Interviewer: The target is a bacterial DM2 domain-containing protein: MAKKSTTSTTRKPNAALMKPVQPDEALAKIVGSTPLPRGELTKKLWDYIKKHKLQDETKKTNINADENLKVVFGGKKQVTMFEMTKLVSGHVK

The starting nanobody, numbered sequentially, is: EVQVVESGGGLVQPGGSLRLSCAASGFILGGYGRWVGWYRQAPGNQHERVAIIFGEDESDYPDSVKGRFTISRDNAKNTGYLQMNSLKSEDTAVYYCAAQDVAYDSEKYWGQGTQVTVSS

Predicted complex (target, then binder):
Amino acid sequence: MAKKSTTSTTRKPNAALMKPVQPDEALAKIVGSTPLPRGELTKKLWDYIKKHKLQDETKKTNINADENLKVVFGGKKQVTMFEMTKLVSGHVK
Amino acid sequence: EVQVVESGGGLVQPGGSLRLSCAASGFILGGYGRWVGWYRQAPGNQHERVAIIFGEDESDYPDSVKGRFTISRDNAKNTGYLQMNSLKSEDTAVYYCAAQDVAYDSEKYWGQGTQVTVSS
């Protein structure tokens, strides 16, 4: 198995990724309600996670939800950081 | 065009060490929402992640390699590394570097793989 990647053009260019997105009411409790680029959103999300000590101490790629993140996580108490990215994407417009 | 290219594989005796490199172009390995990981695949098996580095140089490993493998990255060289110590025959596999910017929902970028063979 030499290569698994695709040559798909679904990769988003940097310019499109700078476009501000609008957090919904649930996500706004974590990153604020002001539209912002996805890179800045991700930074604020991780700042929140670090400030509130939400990384699992044993498996650092797991994120434990507080009451605010639990809404964004669809009621789940713990998700991986990869699942979190998909869940957060559902909370922007 | 984004590329990641592995190097540093080879033949080593049990108990030996190897250091793998993952050189990236068109993609910055450091920063929030970005991760670099090392996967391995032996014949007949699925890919297994053996190391990941993310955030502010946080890392994680499965129990099978914890304490023996160390992942790192050098942002100035845009290169990730996997230091493999105390190698065992069951570490024999093709090792792949993978990277992704999860903030942008991008696809994972995979290298072509580098063979590691642990044999007496």

Designer: Every structure and binding effect here is computed rather than measured.

Interviewer: Should the binder change V102L be considered a gain-of-binding variant?

Designer: Yes, the predicted gain is large, and it becomes the parent sequence. In CDR3, Val102 touches only target Thr85, while the longer leucine also reaches Met81 and Phe82, probably burying more hydrophobic surface. Elsewhere, binder Asp105 gains a salt bridge and Glu58 loses one.

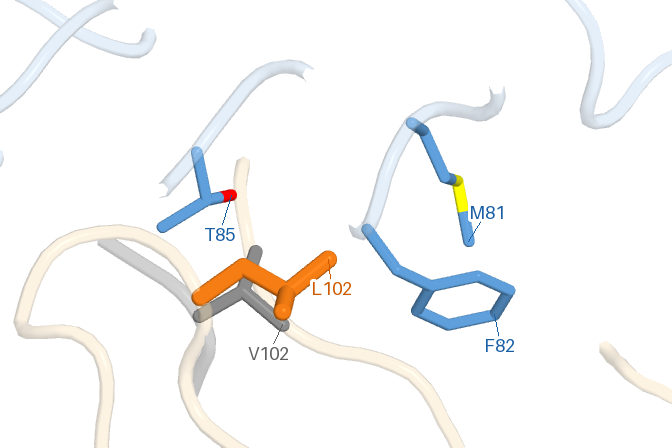
V102L is shown with the old side chain gray, the new one orange, and target Met81, Phe82 and Thr85 blue. Only one of the repeated predictions is pictured each time, with dashes for its possible hydrogen bonds; the text counts only contacts that most of the models share.

Interviewer: What does F54L do to affinity?

Designer: It sharply reduces predicted affinity, so the parent stands. Phe54 in CDR2 lies against target Trp46, Lys60, Thr61 and Met81. Leucine keeps only Lys60 and Met81, and the binder shifts, suggesting that the broad ring helps seat it.

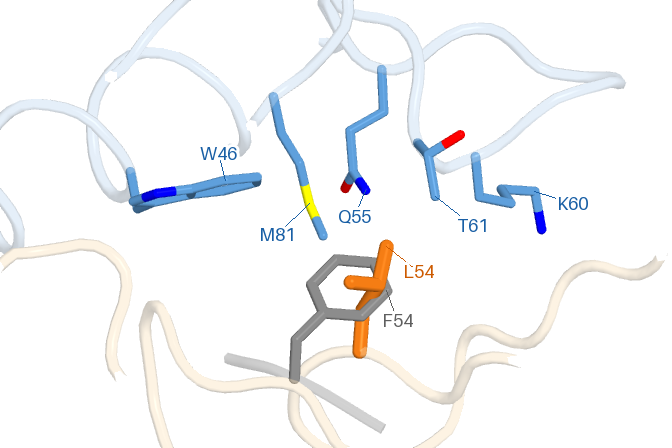
F54L is shown with target Trp46, Lys60, Thr61 and Met81.

Interviewer: Is Y109H a gain or a loss, in your view?

Designer: Seemingly neither: it is a predicted wash and is not kept. Neither side chain at this CDR3 position makes lasting contact with the target.

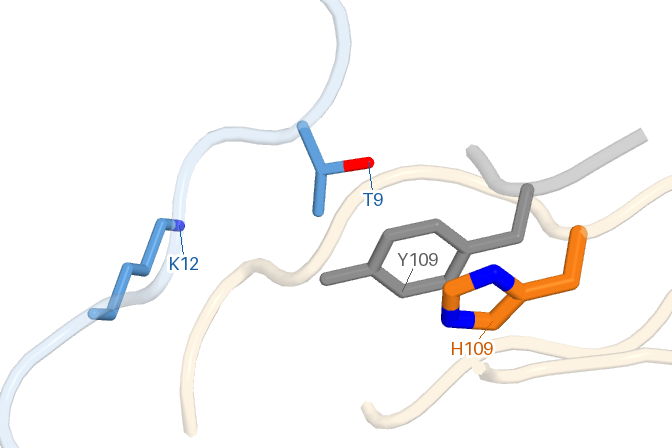
Y109H is shown with target Thr9 and Lys12.

Interviewer: Quick check on Y32E, E58D, D105Q and Y109R together: gain, loss or wash?

Designer: A predicted gain, and all four enter the parent sequence. Binder Glu58 only grazes target Lys50 and Gln55, whereas the shorter Asp58 forms a salt bridge with the first and a hydrogen bond with the second. Position 105 trades a salt bridge with target Lys86 for a hydrogen bond to Ser89. In CDR1, Glu32 keeps target Trp46 but loses Lys43, and binder Arg109 has no stable contact. No single change can take the credit.

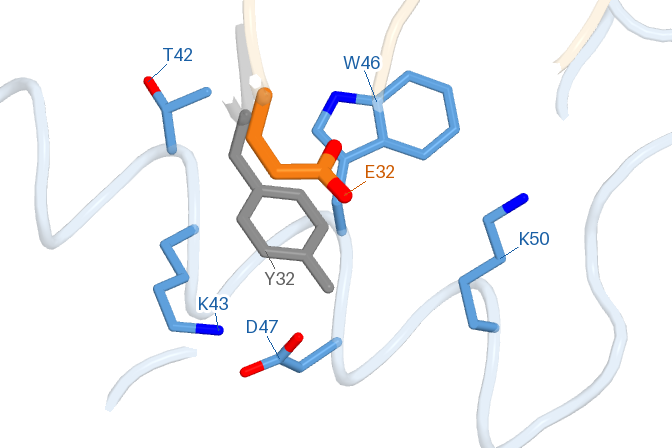
Y32E is shown with target Lys43, Trp46 and Asp47.

Interviewer: If L102Y and S106A were adopted, would they be worth keeping?

Designer: No, modelled binding declines steeply. Tyr102 gives up target Met81 and Phe82 for Thr42 and a hydrogen bond to Trp46, and the binder moves. Position 106 has no steady contact either way, so I suspect the bulky tyrosine, though this round does not isolate it.

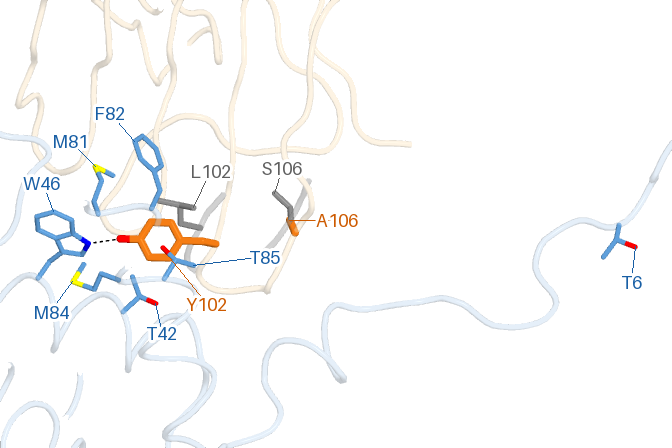
L102Y and S106A are shown with target Thr42, Trp46, Met81, Phe82 and Thr85.

Interviewer: Should E32Y, D58I, S59I and R109Y together count as a gain?

Designer: No, they bring a large predicted loss and are dropped. Ile58 rests against target Trp46, Gln55 and Lys60 but cannot make aspartate's polar bonds, although binder Asp57 takes over the salt bridge. Binder Trp35, Ile52 and Phe54 also lose some packing, while position 32 swaps target Trp46 for Lys43. The cause may be shared.

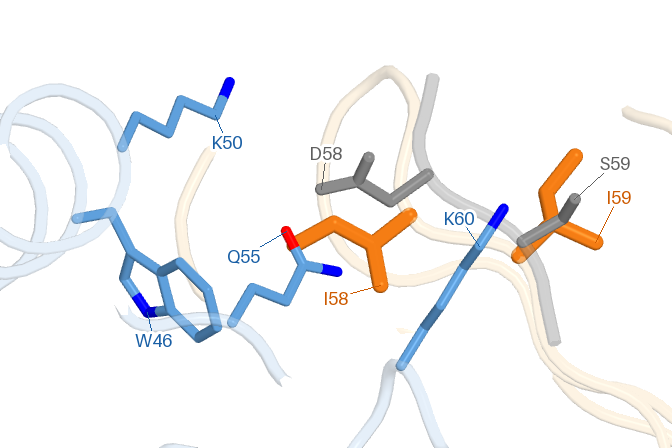
D58I and S59I are shown with target Trp46, Lys50, Gln55 and Lys60.

Interviewer: What does Y104W do to affinity?

Designer: It reduces computed affinity, so tyrosine stays. Tyr104 in CDR3 contacts target Leu17, Met18 and Arg38. Tryptophan keeps Leu17 but exchanges the others for Pro13, perhaps because its larger ring fits poorly.

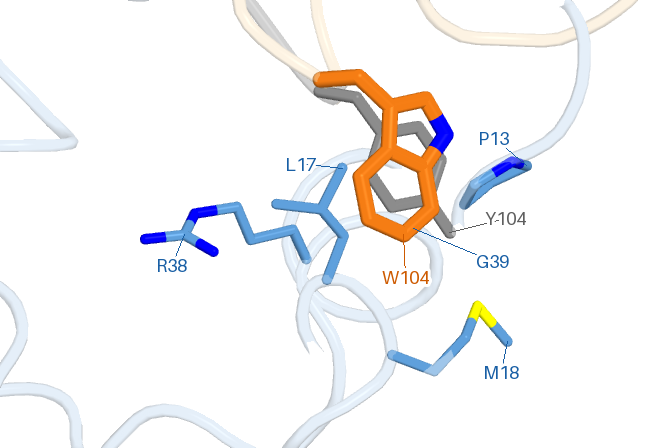
Y104W is shown with target Pro13, Leu17, Met18 and Arg38.

Interviewer: Would you call I52Y with S59L a gain or a loss?

Designer: Seemingly a heavy loss in the prediction, and neither is kept. In the parent's CDR2, Ile52 sits against target Thr61 and Phe82, while Ser59 skims target Lys60. Tyrosine may crowd that space, but the variant cannot be placed reliably, so its contacts offer no explanation.

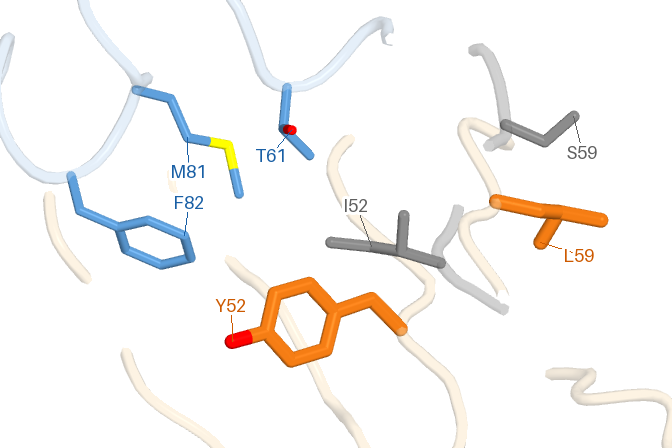
I52Y and S59L are shown with target Thr61, Met81 and Phe82.

Interviewer: Quick check on E32Y with G55N: gain, loss or wash?

Designer: A computed gain, giving a new parent sequence. Tyr32 touches target Lys43 as well as Trp46, and Asn55 meets Trp46 where glycine has no lasting contact. Binder Asp60 also gains a hydrogen bond to the backbone of target Lys60. Fuller packing around Trp46 may help, but the two changes cannot be separated.

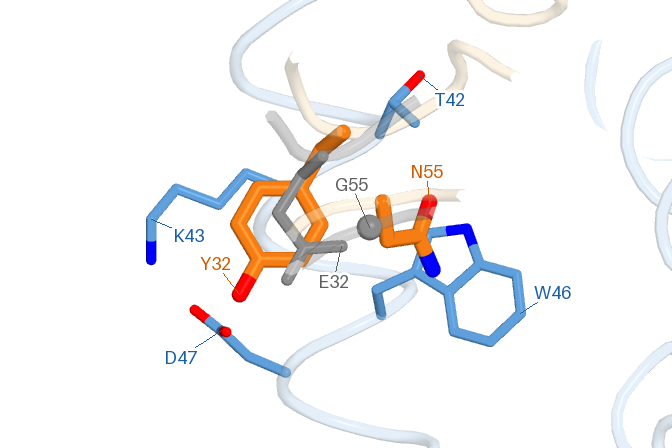
E32Y and G55N are shown with target Lys43 and Trp46.

Interviewer: If Y104N were adopted, would it be worth keeping?

Designer: Not especially; predicted binding barely changes, and the parent stands. Asparagine retains packing with target Leu17 but loses Arg38, Gly39 and tyrosine's hydrogen bonds to the target backbone. Those contacts apparently matter less than their appearance suggests.

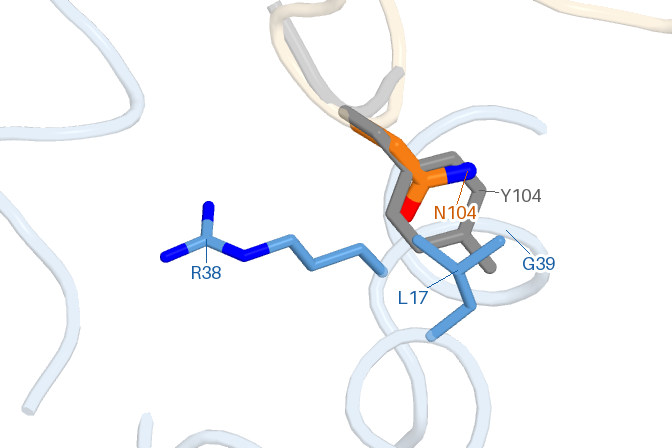
Y104N is shown with target Leu17, Arg38 and Gly39.

Interviewer: Should W35Y, N55F, S59E and Y104V be considered a gain-of-binding combination?

Designer: No, it is expected to lose binding and is set aside. Tyr35 keeps tryptophan's contacts with target Met81 and Phe82, Phe55 adds target Lys50, and Val104 holds only target Leu17. Binder Tyr32 loses target Trp46, and Leu102 loses target Met81, which may outweigh the added packing.

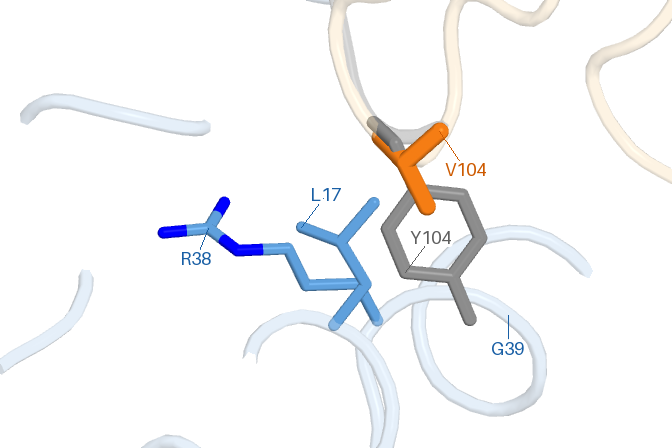
Y104V is shown with target Leu17, Arg38 and Gly39.

Interviewer: What does F54V do to affinity?

Designer: It reduces predicted affinity, so phenylalanine remains. Valine reaches only target Met81, losing Trp46, Lys60 and Thr61. Like leucine, it seems too small to replace the ring, though the contacts do not explain why leucine fares worse.

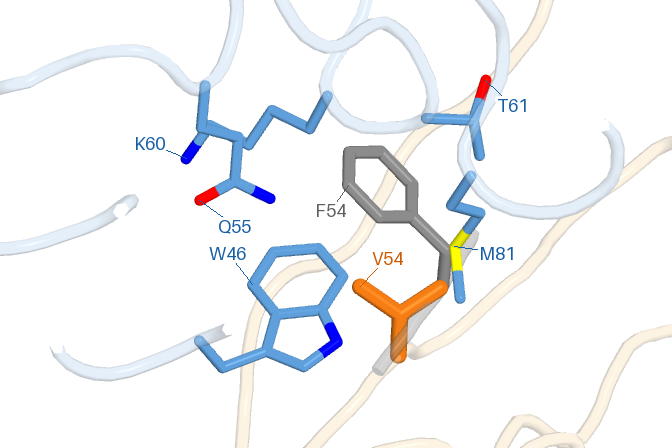
F54V is shown with target Trp46, Lys60, Thr61 and Met81.

Interviewer: Are G33D, D58I, S59K and Q105E together a gain or a loss?

Designer: Seemingly a large loss of computed binding, so the parent stands. Isoleucine cannot reproduce Asp58's bonds to target Lys50 and Gln55, and aspartate may not fit where Gly33 brushes target Thr42. Without a dependable placement of this variant, both ideas are conjecture.

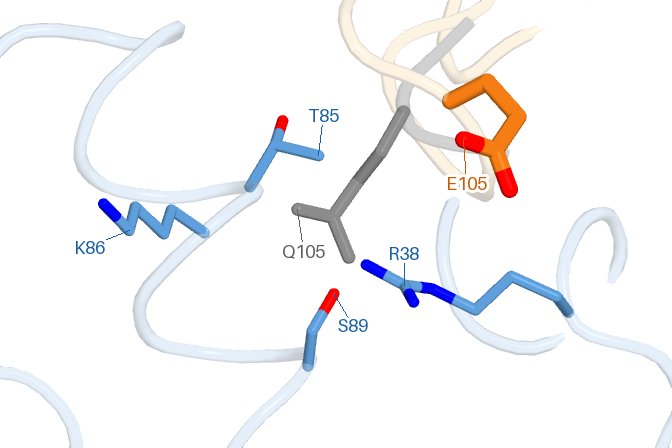
Q105E is shown with target Thr85, Lys86 and Ser89.

Interviewer: Quick check on I52Q: gain, loss or wash?

Designer: A large predicted loss, and it is discarded. Glutamine loses isoleucine's contact with target Phe82 and scarcely reaches Thr61, and the binder repositions. A polar amide probably suits this hydrophobic spot poorly.

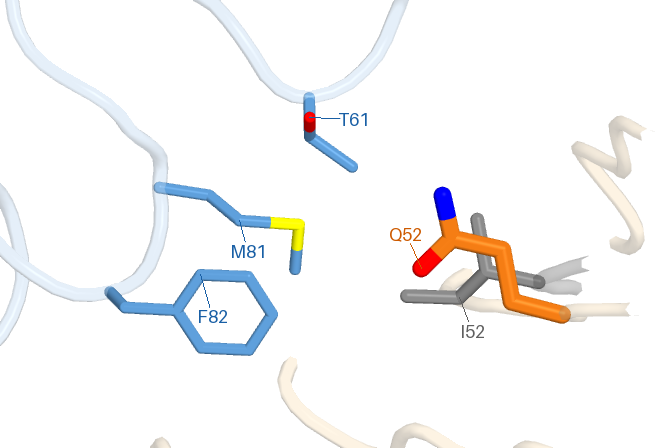
I52Q is shown with target Thr61, Met81 and Phe82.

Interviewer: Would N55I with L102V be worth keeping?

Designer: No, modelled binding falls sharply. Ile55 still touches target Trp46, but Val102 loses target Met81 and Phe82. This undoes the first round's change, making valine the likelier cause.

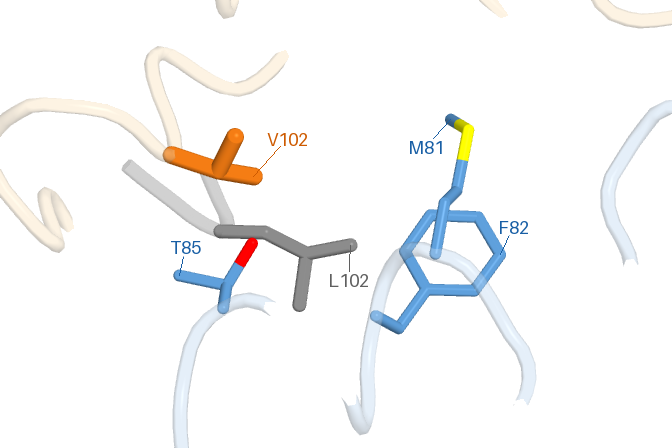
L102V is shown with target Met81, Phe82 and Thr85.

Interviewer: Should G33Y with N55L count as a gain?

Designer: No, predicted binding is far weaker, and both are dropped. Leu55 keeps target Trp46, and Tyr33 reaches target Gly39 and Lys43, but binder Leu102 loses target Met81, Phe82 and Thr85. A ring in place of glycine may push CDR3 aside.

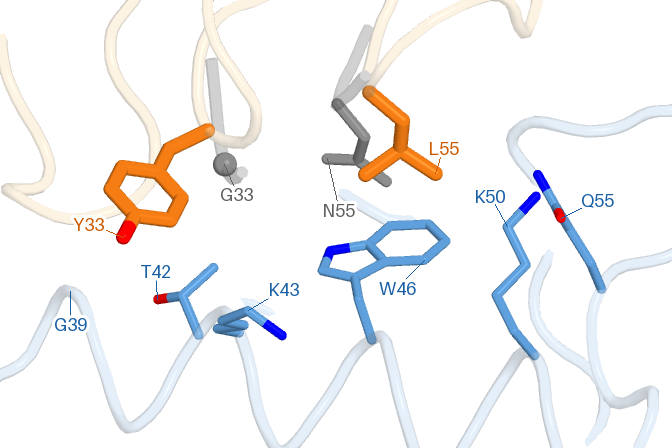
G33Y and N55L are shown with target Gly39, Lys43 and Trp46.

Interviewer: Which design comes out best?

Designer: The one carrying G55N, E58D, V102L, D105Q and Y109R, which has a confidently modelled interface and is predicted to bind far better than the start: EVQVVESGGGLVQPGGSLRLSCAASGFILGGYGRWVGWYRQAPGNQHERVAIIFNEDDSDYPDSVKGRFTISRDNAKNTGYLQMNSLKSEDTAVYYCAAQDLAYQSEKRWGQGTQVTVSS

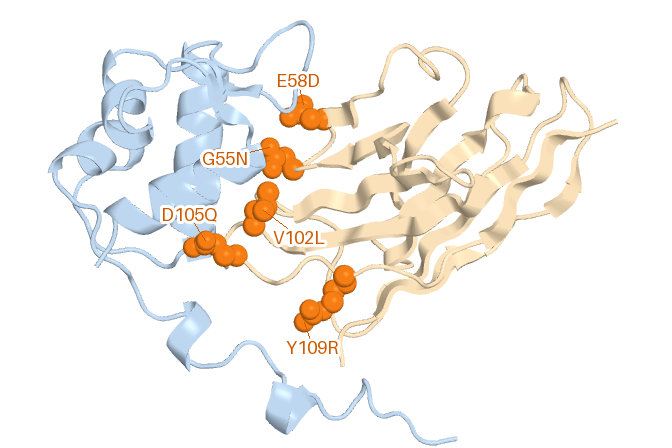
The final complex is shown with the target pale blue, the binder pale orange and side chains differing from the start as orange spheres.

Interviewer: What does this target want from a binder?

Designer: The predictions favor well-fitted hydrophobic side chains around target Met81 and Phe82: leucine at binder position 102, isoleucine at 52 and phenylalanine at 54, with Trp35 alongside. On the weaker evidence of combined changes, they favor Tyr32 and Asn55 against target Trp46, and Asp58 paired with target Lys50 and Gln55. Binder position 104 accepts tyrosine or asparagine, and 109 seems to matter little.

They disfavor smaller aliphatic residues at 54, valine at 102, glutamine at 52 and tryptophan at 104. Tyrosine at 52 or 102, isoleucine at 58 and replacements for Gly33 also look risky, though each appears only alongside other changes.